The target is 2-iminobutanoate/2-iminopropanoate deaminase from Flavobacteriales.

Target sequence: MKRKIINTKKSPAPIGPYNQAIYINNMLFISGQIALDPKSMKLNNKSIIDETHQVMINIKNILKESEMDFNNVVKASIFLSNMDLFKEVNNIYGSYFITGNEPARETIAVKTLPMNVNVEISIIASI

Starting antibody Fv, numbered sequentially along each chain: VH: QVQLVQSGAEVKKPGASVKVSCKAFGYTFTSHLIHWVRQAPGQGLEWVGWINPRDGNTNYAQKFQGRVTMTRDTSISTAYMELSRLRSDDTAVYYCARNDLIEFELDIWGQGTMVTVSS VL: DIQMTQSPSSVSASVGDRVTIACRASESVGLLLNWYQQRPGKAPQLLIYAASDLASGVPSRFSGSGSGTDFTLTINSLQPEDFATYYCQQNNLSSSTFGGGTKLEIK

The predicted pose of the binder on its target:
């Protein structure tokens, strides 16, 4: 099967050996997103609420480039710098999904995330 | 020619119920949420809630919880809002508006339905 | 639960003026901020979505800016048809809140 590389200027350009997303077999695999502002390439991390919104906005724009929306999301992986952040991250994350149509999900805390961010979210979506 | 067309004006007494309809034209009815927003005379916009026409799921503003019921009939591409136990301060124009699922904006609005509650 | 505060509540201006309207959220809404124009006796119309993106058919004299809690609608070089009431809205799938509105009147 031929894979399709997804790239949009409305989400942060890759800063390493990855693509923003890969589309194959009616599935979209979105690289873990952190709260980089796509224009400035600086972190939007004034608060965990702002940070989580920026992550979700970066995901939104990749979905949009792929002609998908949040209802196409089937799996989300949430990585936190500290599990104490879970309640606030979860509230913001959840506001992007229709109740009852949320994707499968895991949430874990890790020792360190890229650029020492507090939240990273990876997405699998499907038609 | 995407549009939402609402039912006509209603006059009700306190304690009654009203059911306003919103018929969709020019797009796949189940592809967008339908929001209901009201505006009392001379006042601002107040969100009432939304319905997802695909599965009938709803989300109501806390102020209206227990008094509002939103339904739809996909066979005629029509959404409904019913408000019960009406009070005089429910007098308003009630709008339906459609909302996409990615940008979360209300891009098409119905013409509004005046509901007057008077004793 | 999110409060949206609009200022000013009204403004008088002349054709050709530049007008700025502010909208503040009680907590961050990211970029999930829309602006609507409502002419007297008419339904609201979408003007700006995602804080800064113009809706189809909206003239370039309108612009939006901001993120998080502080947002601004700017109208450059007012035209006679711009005299209306403007509303900001935070909107996601959990809730929606409108600002109190700003009435723009011709001087």
């Amino acid at each position: 099967m031929k894979r399709k590389i997804i790239n949009t200027k409305k989400s942060p350009a890759p800063i390493g050996p990855y693509n923003q997303a890969i589309y194959i077999n009616n599935m979209l695999f979105i690289s873990g997103q952190i709260a980089l502002d796509p224009k400035s390439m600086k972190l939007n991390n004034k608060s965990i609420i702002d940070e989580t919104h920026q992550v979700m906005i970066n995901i939104k724009n990749i979905l949009k480039e792929s002609e998908m929306d949040f209802n196409n999301v089937v799996k989300a992986s949430i990585f936190l710098s500290n599990m104490d952040l879970f309640k606030e991250v979860n509230n913001i994350y959840g506001s992007y999904f229709i109740t009852g149509n949320e994707p499968a999900r895991e949430t874990i805390a890790v020792k360190t995330l890229p650029m020492n961010v507090n939240v990273e979210i990876s997405i699998i979506a499907s038609i | 020619q995407v549009q939402l067309v609402q039912s006509g004006a209603e006059v009700k007494k306190p304690g009654a119920s009203v059911k306003v309809s919103c018929k969709a034209f020019g797009y796949t009815f189940t592809s967008h949420l339908i929001h209901w927003v009201r505006q009392a005379p001379g006042q601002g916009l107040e969100w009432v809630g939304w319905i997802n026409p695909r599965d009938g799921n709803t989300n109501y503003a806390q102020k209206f919880q227990g008094r509002v019921t939103m339904t739809r009939d996909t066979s005629i591409s029509t959404a409904y809002m019913e408000l019960s136990r009406l009070r005089s301060d429910d007098t308003a124009v009630y709008y339906c508006a459609r909302n996409d699922l990615i940008e979360f904006e209300l891009d098409i609005w119905g013409q509004g339905t005046m509901v007057t509650v008077s004793s | 639960d999110i409060q949206m505060t609009q200022s000013p509540s009204s403004v008088s201006a002349s054709v050709g003026d530049r007008v700025t309207i502010a909208c503040r959220a009680s907590e961050s809404v990211g970029l999930l901020l829309n602006w609507y124009q409502q002419r007297p006796g008419k339904a609201p119309q979408l003007l700006i979505y995602a804080a800064s993106d113009l809706a189809s058919g909206v003239p370039s004299r309108f612009s939006g800016s901001g993120s998080g809690t502080d947002f601004t609608l700017t109208i450059n070089s007012l035209q006679p048809e711009d005299f209306a009431t403007y509303y900001c809205q935070q909107n996601n799938l959990s809730s929606s809140t409108f600002g109190g509105g700003t009435k723009l009147e011709i001087k």

All structures and binding effects described here are inferred by computation rather than measured.

## Variant 1

The first variant combines heavy-chain Asn57Gln + light-chain Leu93Tyr. Asn57 grazes target Ile98 and Thr99, while Leu93 shares a backbone hydrogen bond with target Ser95 and rests against Phe97 and Ile98. Predicted binding is improved, and this variant becomes the parent sequence, the basis for subsequent edits.

Gln57 hydrogen-bonds to the backbone of target Thr99, and Tyr93 adds target Tyr96 to leucine's contacts, although light-chain Ser94 leaves target Ser95. Greater reach may help at either position.

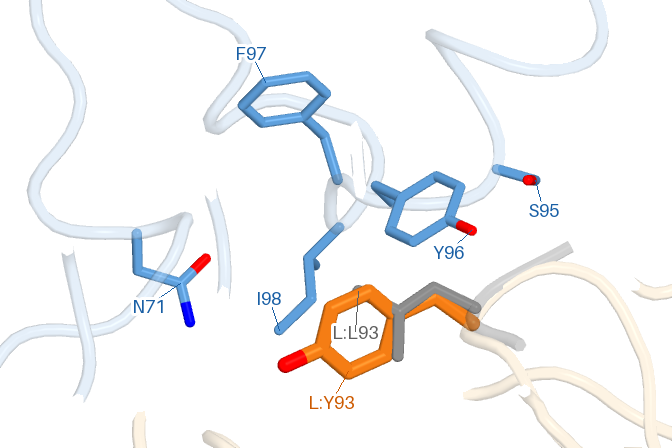
Light-chain Leu93Tyr beside target Asn71 and Ser95 to Ile98, with the old side chain gray, the new one orange and target residues blue. Here and below, any dashes link polar atoms that lie close in one sampled model; the discussion ignores those that don't recur across predictions.

## Variant 2

Heavy-chain Leu33Asp replaces a CDR-H1 leucine that brushes target Ile98. The variant is predicted to be a much weaker binder than the parent sequence and is dropped. No reliable binding arrangement emerges, perhaps because aspartate would lose water beside a hydrophobic side chain without gaining a polar partner.

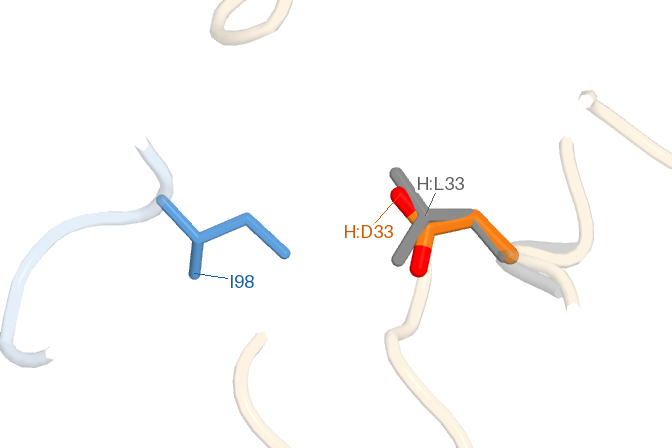
Heavy-chain Leu33Asp, overlaid on the parent complex near target Ile98.

## Variant 3

Heavy-chain Phe104Val + light-chain Asn92Ser alters both CDR3 loops. Phe104 lies against target Lys60, Phe70 and Tyr96, and Asn92 against target Ser95. The computed verdict is much worse, and neither edit is kept.

The antibody cannot be placed with confidence. Valine probably cannot fill the space of the aromatic ring, but the shortening at position 92 may also contribute.

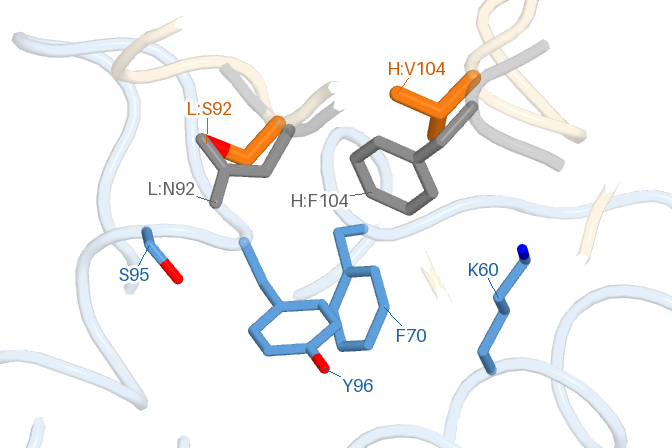
Heavy-chain Phe104Val + light-chain Asn92Ser with target Lys60, Phe70, Ser95 and Tyr96.

## Variant 4

Light-chain Ser28His + Leu31Tyr enlarges two CDR-L1 residues. Ser28 touches target Ile49 and hydrogen-bonds to Asp50, while Leu31 meets target Ile57. The variant likely ranks far below the parent sequence in predicted binding and is set aside. Its placement is uncertain; either ring might crowd the target helix.

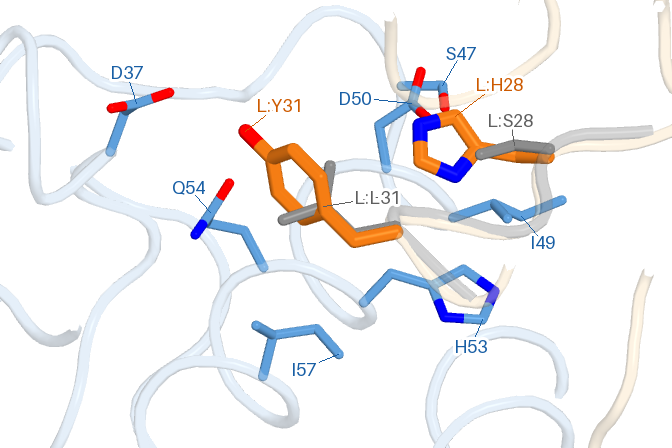
Light-chain Ser28His + Leu31Tyr, overlaid on the parent complex near target Ile49, Asp50, His53 and Ile57.

## Variant 5

Light-chain Leu32Phe changes a residue nestled against target Ile57 and Tyr96. According to the prediction, it makes the antibody much worse at holding the target, so leucine stays. No dependable complex results. Since both side chains are hydrophobic, the likely difficulty is the ring's size and shape.

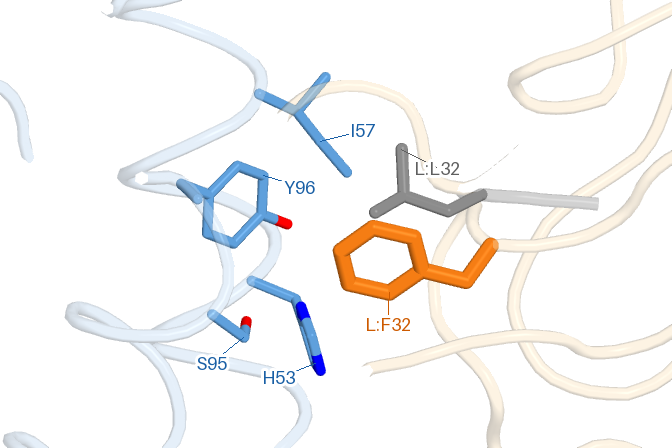
Light-chain Leu32Phe with target His53, Ile57, Ser95 and Tyr96.

## Variant 6

Heavy-chain Leu101Asn replaces a CDR-H3 leucine lying against target Asp69. Predicted binding is greatly improved, and the edit enters the parent sequence.

Asn101 keeps the same contact. Elsewhere, light-chain Tyr93 gains a hydrogen bond to target Asn71, and light-chain Ser94 returns to target Ser95. A polar amide plausibly suits the charged aspartate better than a hydrocarbon does, and may let neighboring loops settle.

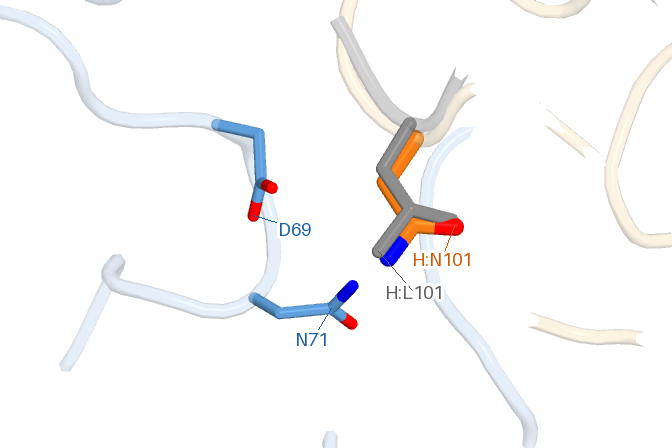
Heavy-chain Leu101Asn with target Asp69 and Asn71.

## Variant 7

Light-chain Tyr93Leu restores the starting residue, removing a tyrosine that hydrogen-bonds to target Asn71 and Ser95 and covers Tyr96, Phe97 and Ile98. This variant is expected to be a far weaker binder than the parent sequence, so tyrosine remains.

Leucine retains only target Phe97 and Ile98, and several other contacts rearrange. This single edit isolates the value of tyrosine, whose broad ring probably steadies CDR-L3 on the target.

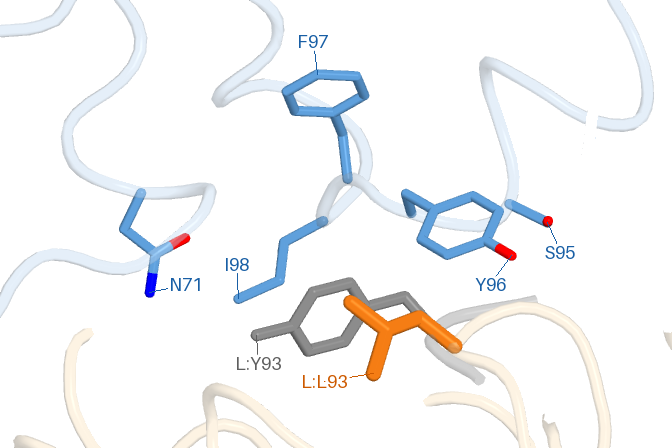
Light-chain Tyr93Leu with target Asn71 and Ser95 to Ile98.

## Variant 8

Heavy-chain Gln57Glu changes the CDR-H2 amide that hydrogen-bonds to the backbone of target Thr99. In brief, the prediction is much worse, and glutamine is retained.

Glu57 only skims target Ile98 and Thr99, and light-chain Tyr93 loses its bond to target Asn71. Glutamate has glutamine's length but lacks its hydrogen-bond donor, which suggests that reach alone is insufficient.

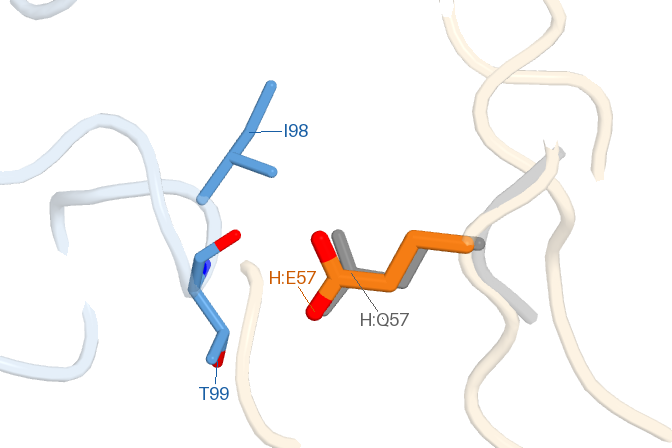
Heavy-chain Gln57Glu with target Ile98 and Thr99.

## Variant 9

Heavy-chain Ile102Leu + light-chain Leu31Asn changes residues touching target Lys64 and Ile57, respectively. The antibody is predicted to rank far below the parent sequence, and both edits are discarded. Its position is unresolved. Asn31 may sacrifice a hydrophobic contact, although the altered branching at position 102 could also matter.

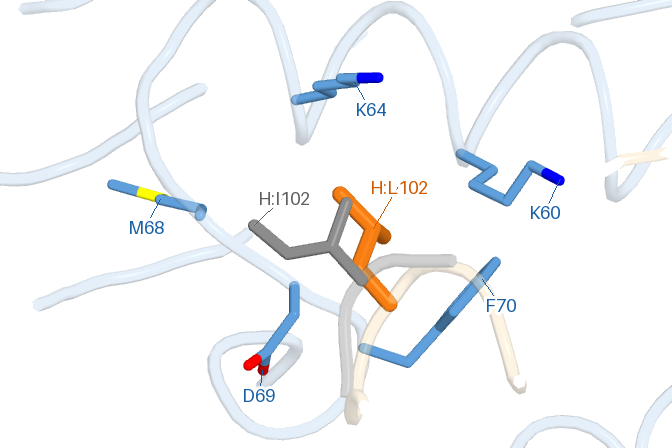
Heavy-chain Ile102Leu with target Lys60, Lys64 and Met68 to Phe70.

## Variant 10

Heavy-chain Ile102Gln puts an amide in place of the isoleucine beside target Lys64. By computation, the edit makes the antibody better at holding the target, and it is carried forward.

Gln102 keeps that contact and hydrogen-bonds to the backbone of target Met68. Heavy-chain Phe104 regains target Lys60, while light-chain Tyr93 loses its bond to target Asn71. The gain probably comes from a flexible polar side chain reaching the backbone.

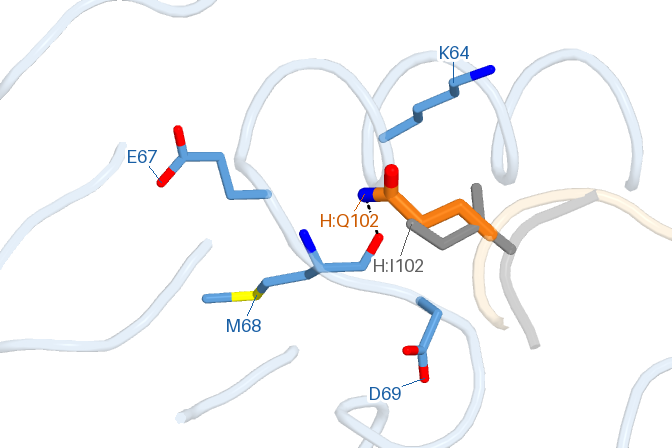
Heavy-chain Ile102Gln with target Lys64, Glu67, Met68 and Asp69.

## Variant 11

Light-chain Ser28Lys replaces the serine that touches target Ile49 and hydrogen-bonds to Asp50. Predicted binding is severely impaired, and serine stays. No trustworthy arrangement is found. Although lysine complements aspartate in charge, it may be too long for a site so close to the helix.

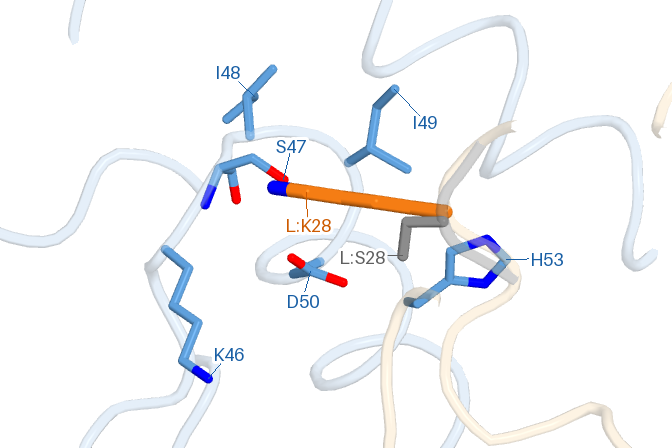
Light-chain Ser28Lys, overlaid on the parent complex near target Lys46 to Asp50 and His53.

## Variant 12

In heavy-chain Glu105Ser + light-chain Ser94Asn, the original glutamate has no consistent target partner, and the original serine touches target Ser95. The variant is predicted to be a stronger binder than the parent sequence and replaces it.

Ser105 also lacks a steady partner, and Asn94 still meets target Ser95. Heavy-chain Asn101 and light-chain Tyr93 renew their contacts with target Asp69 and Asn71, respectively. The benefit may be indirect and cannot be assigned to either edit.

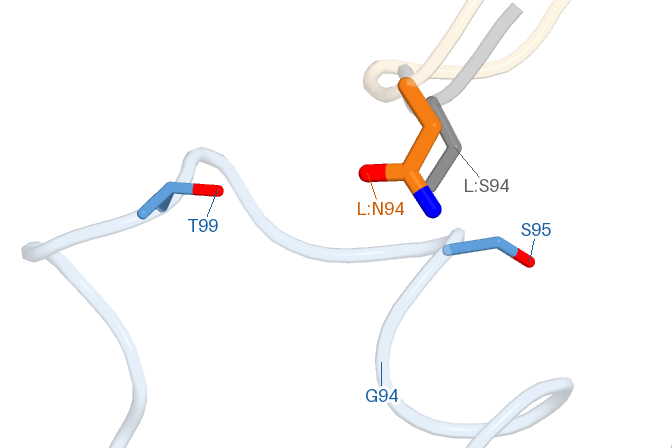
Light-chain Ser94Asn with target Gly94, Ser95 and Thr99.

## Variant 13

Light-chain Ser28Asp + Tyr49His changes a serine now hydrogen-bonded to target Asp50 and, through its backbone, His53, along with a framework tyrosine that grazes target Lys64. The computed result is much worse, so the parent sequence stands.

The antibody shifts, neither new residue holds a steady contact, and light-chain Tyr93 loses target Asn71. Repulsion between Asp28 and target Asp50 is plausible, though His49 may share responsibility.

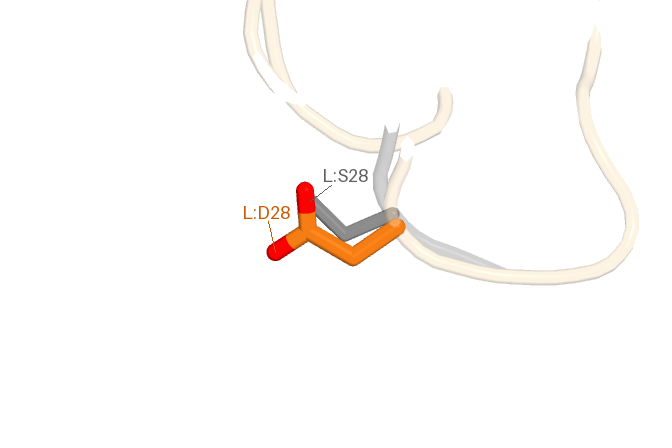
Light-chain Ser28Asp, with the parent antibody overlaid on the variant's position and no target residue drawn.

## Variant 14

Light-chain Gly30His + Asn94Ser alters a glycine lightly touching target His53 and an asparagine against target Ser95. The pair ranks far below the parent sequence in the prediction and is not kept.

No convincing complex forms. Earlier parent sequences accommodate Ser94, so crowding by His30 is the likelier cause, though it is not tested alone.

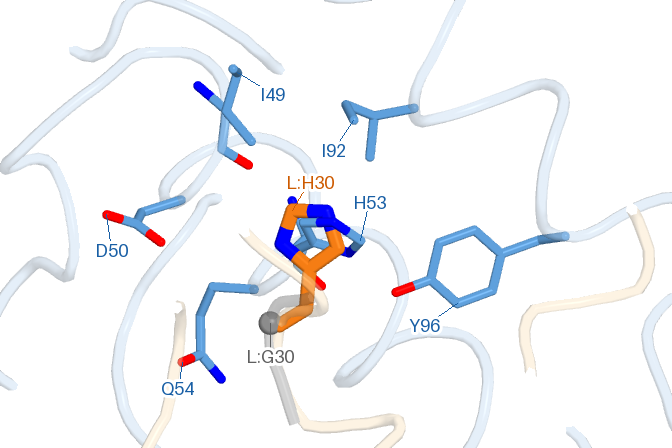
Light-chain Gly30His, overlaid on the parent complex near target Asp50, His53 and Tyr96.

## Variant 15

Light-chain Tyr93Met + Asn94Thr changes adjacent CDR-L3 residues. Tyr93 engages target Asn71 and Ser95 to Ile98, and Asn94 touches target Ser95. The modelled antibody is much worse at holding the target, and both edits are dropped.

Met93 preserves the backbone bond and packing but loses target Asn71. Thr94 makes only glancing contacts, while heavy-chain Leu33 gains target Ile98. Either the missing aromatic side chain or the looser fit at position 94 could be responsible.

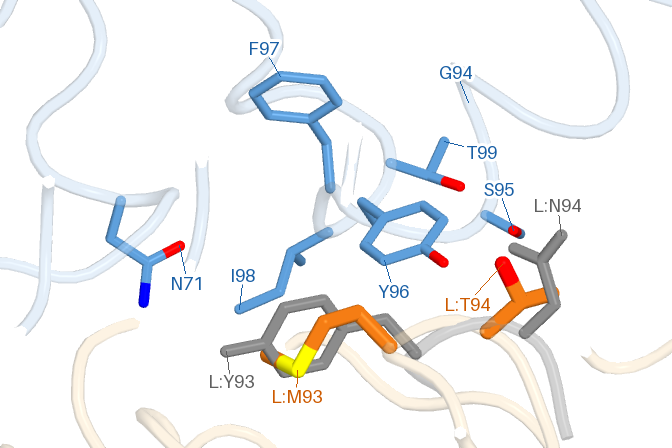
Light-chain Tyr93Met + Asn94Thr with target Asn71 and Gly94 to Thr99.

## Variant 16

Heavy-chain Gln102Tyr + light-chain Leu32Trp introduces two aromatics. Gln102 contacts target Lys64 and the Met68 backbone, and Leu32 contacts target Ile57 and Tyr96. Predicted binding is greatly impaired, leaving the parent sequence unchanged.

The binding geometry is uncertain. Tryptophan may overfill position 32, as phenylalanine seems to, and tyrosine may forfeit glutamine's hydrogen bond.

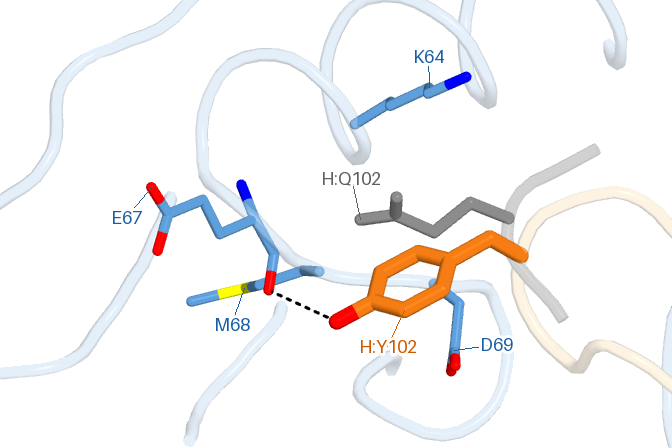
Heavy-chain Gln102Tyr with target Lys64, Glu67, Met68 and Asp69.

## Variant 17

Light-chain Leu32Val shortens the side chain spanning target Ile57 and Tyr96. Against the parent sequence, this variant is predicted to be much the weaker binder, so leucine stays. Valine reaches only target Ile57. Together with the aromatic replacements, this suggests a narrow size tolerance.

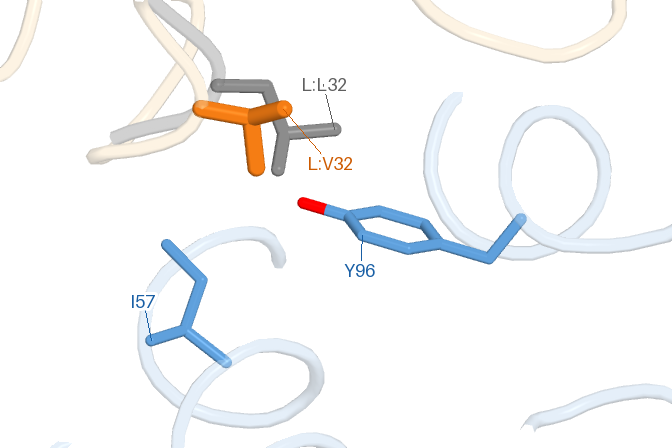
Light-chain Leu32Val with target Ile57 and Tyr96.

## The resulting design

Variant 12 is the best overall, with predicted binding far better than that of the start. It carries heavy-chain Asn57Gln + Leu101Asn + Ile102Gln + Glu105Ser and light-chain Leu93Tyr + Ser94Asn.

Final sequence: VH: QVQLVQSGAEVKKPGASVKVSCKAFGYTFTSHLIHWVRQAPGQGLEWVGWINPRDGQTNYAQKFQGRVTMTRDTSISTAYMELSRLRSDDTAVYYCARNDNQEFSLDIWGQGTMVTVSS VL: DIQMTQSPSSVSASVGDRVTIACRASESVGLLLNWYQQRPGKAPQLLIYAASDLASGVPSRFSGSGSGTDFTLTINSLQPEDFATYYCQQNNYNSSTFGGGTKLEIK

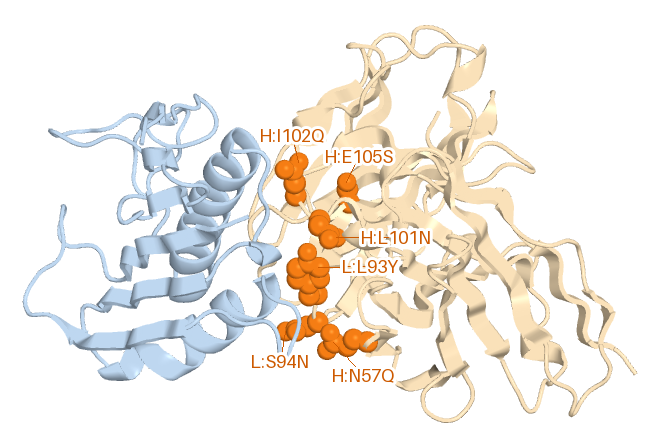
The whole final complex, with the target pale blue, the antibody pale orange and side chains that differ from the start as orange spheres.

The predictions favor closely fitted hydrophobic residues around target Ile57 and Tyr96: leucines at light-chain 31 and 32, tyrosine at light-chain 93 and phenylalanine at heavy-chain 104. Single edits support positions 32 and 93, whereas the evidence for 31 and 104 comes from pairs.

Around this center, they favor neutral amides: heavy-chain Gln57 and Gln102 for the target backbone at Thr99 and Met68, heavy-chain Asn101 beside target Asp69 and, less certainly, light-chain Asn92 and Asn94 against target Ser95. The small hydroxyl side chain of light-chain Ser28 suits target Asp50. Modelled salt bridges, untested by edits, join heavy-chain Glu103 to target Lys60 and Lys64, and light-chain Asp53 to target Lys10.

The predictions disfavor acidic residues at heavy-chain 33 and 57, charge at light-chain 28, added bulk along CDR-L1, shortening light-chain Leu32 and removing the ring of light-chain Tyr93.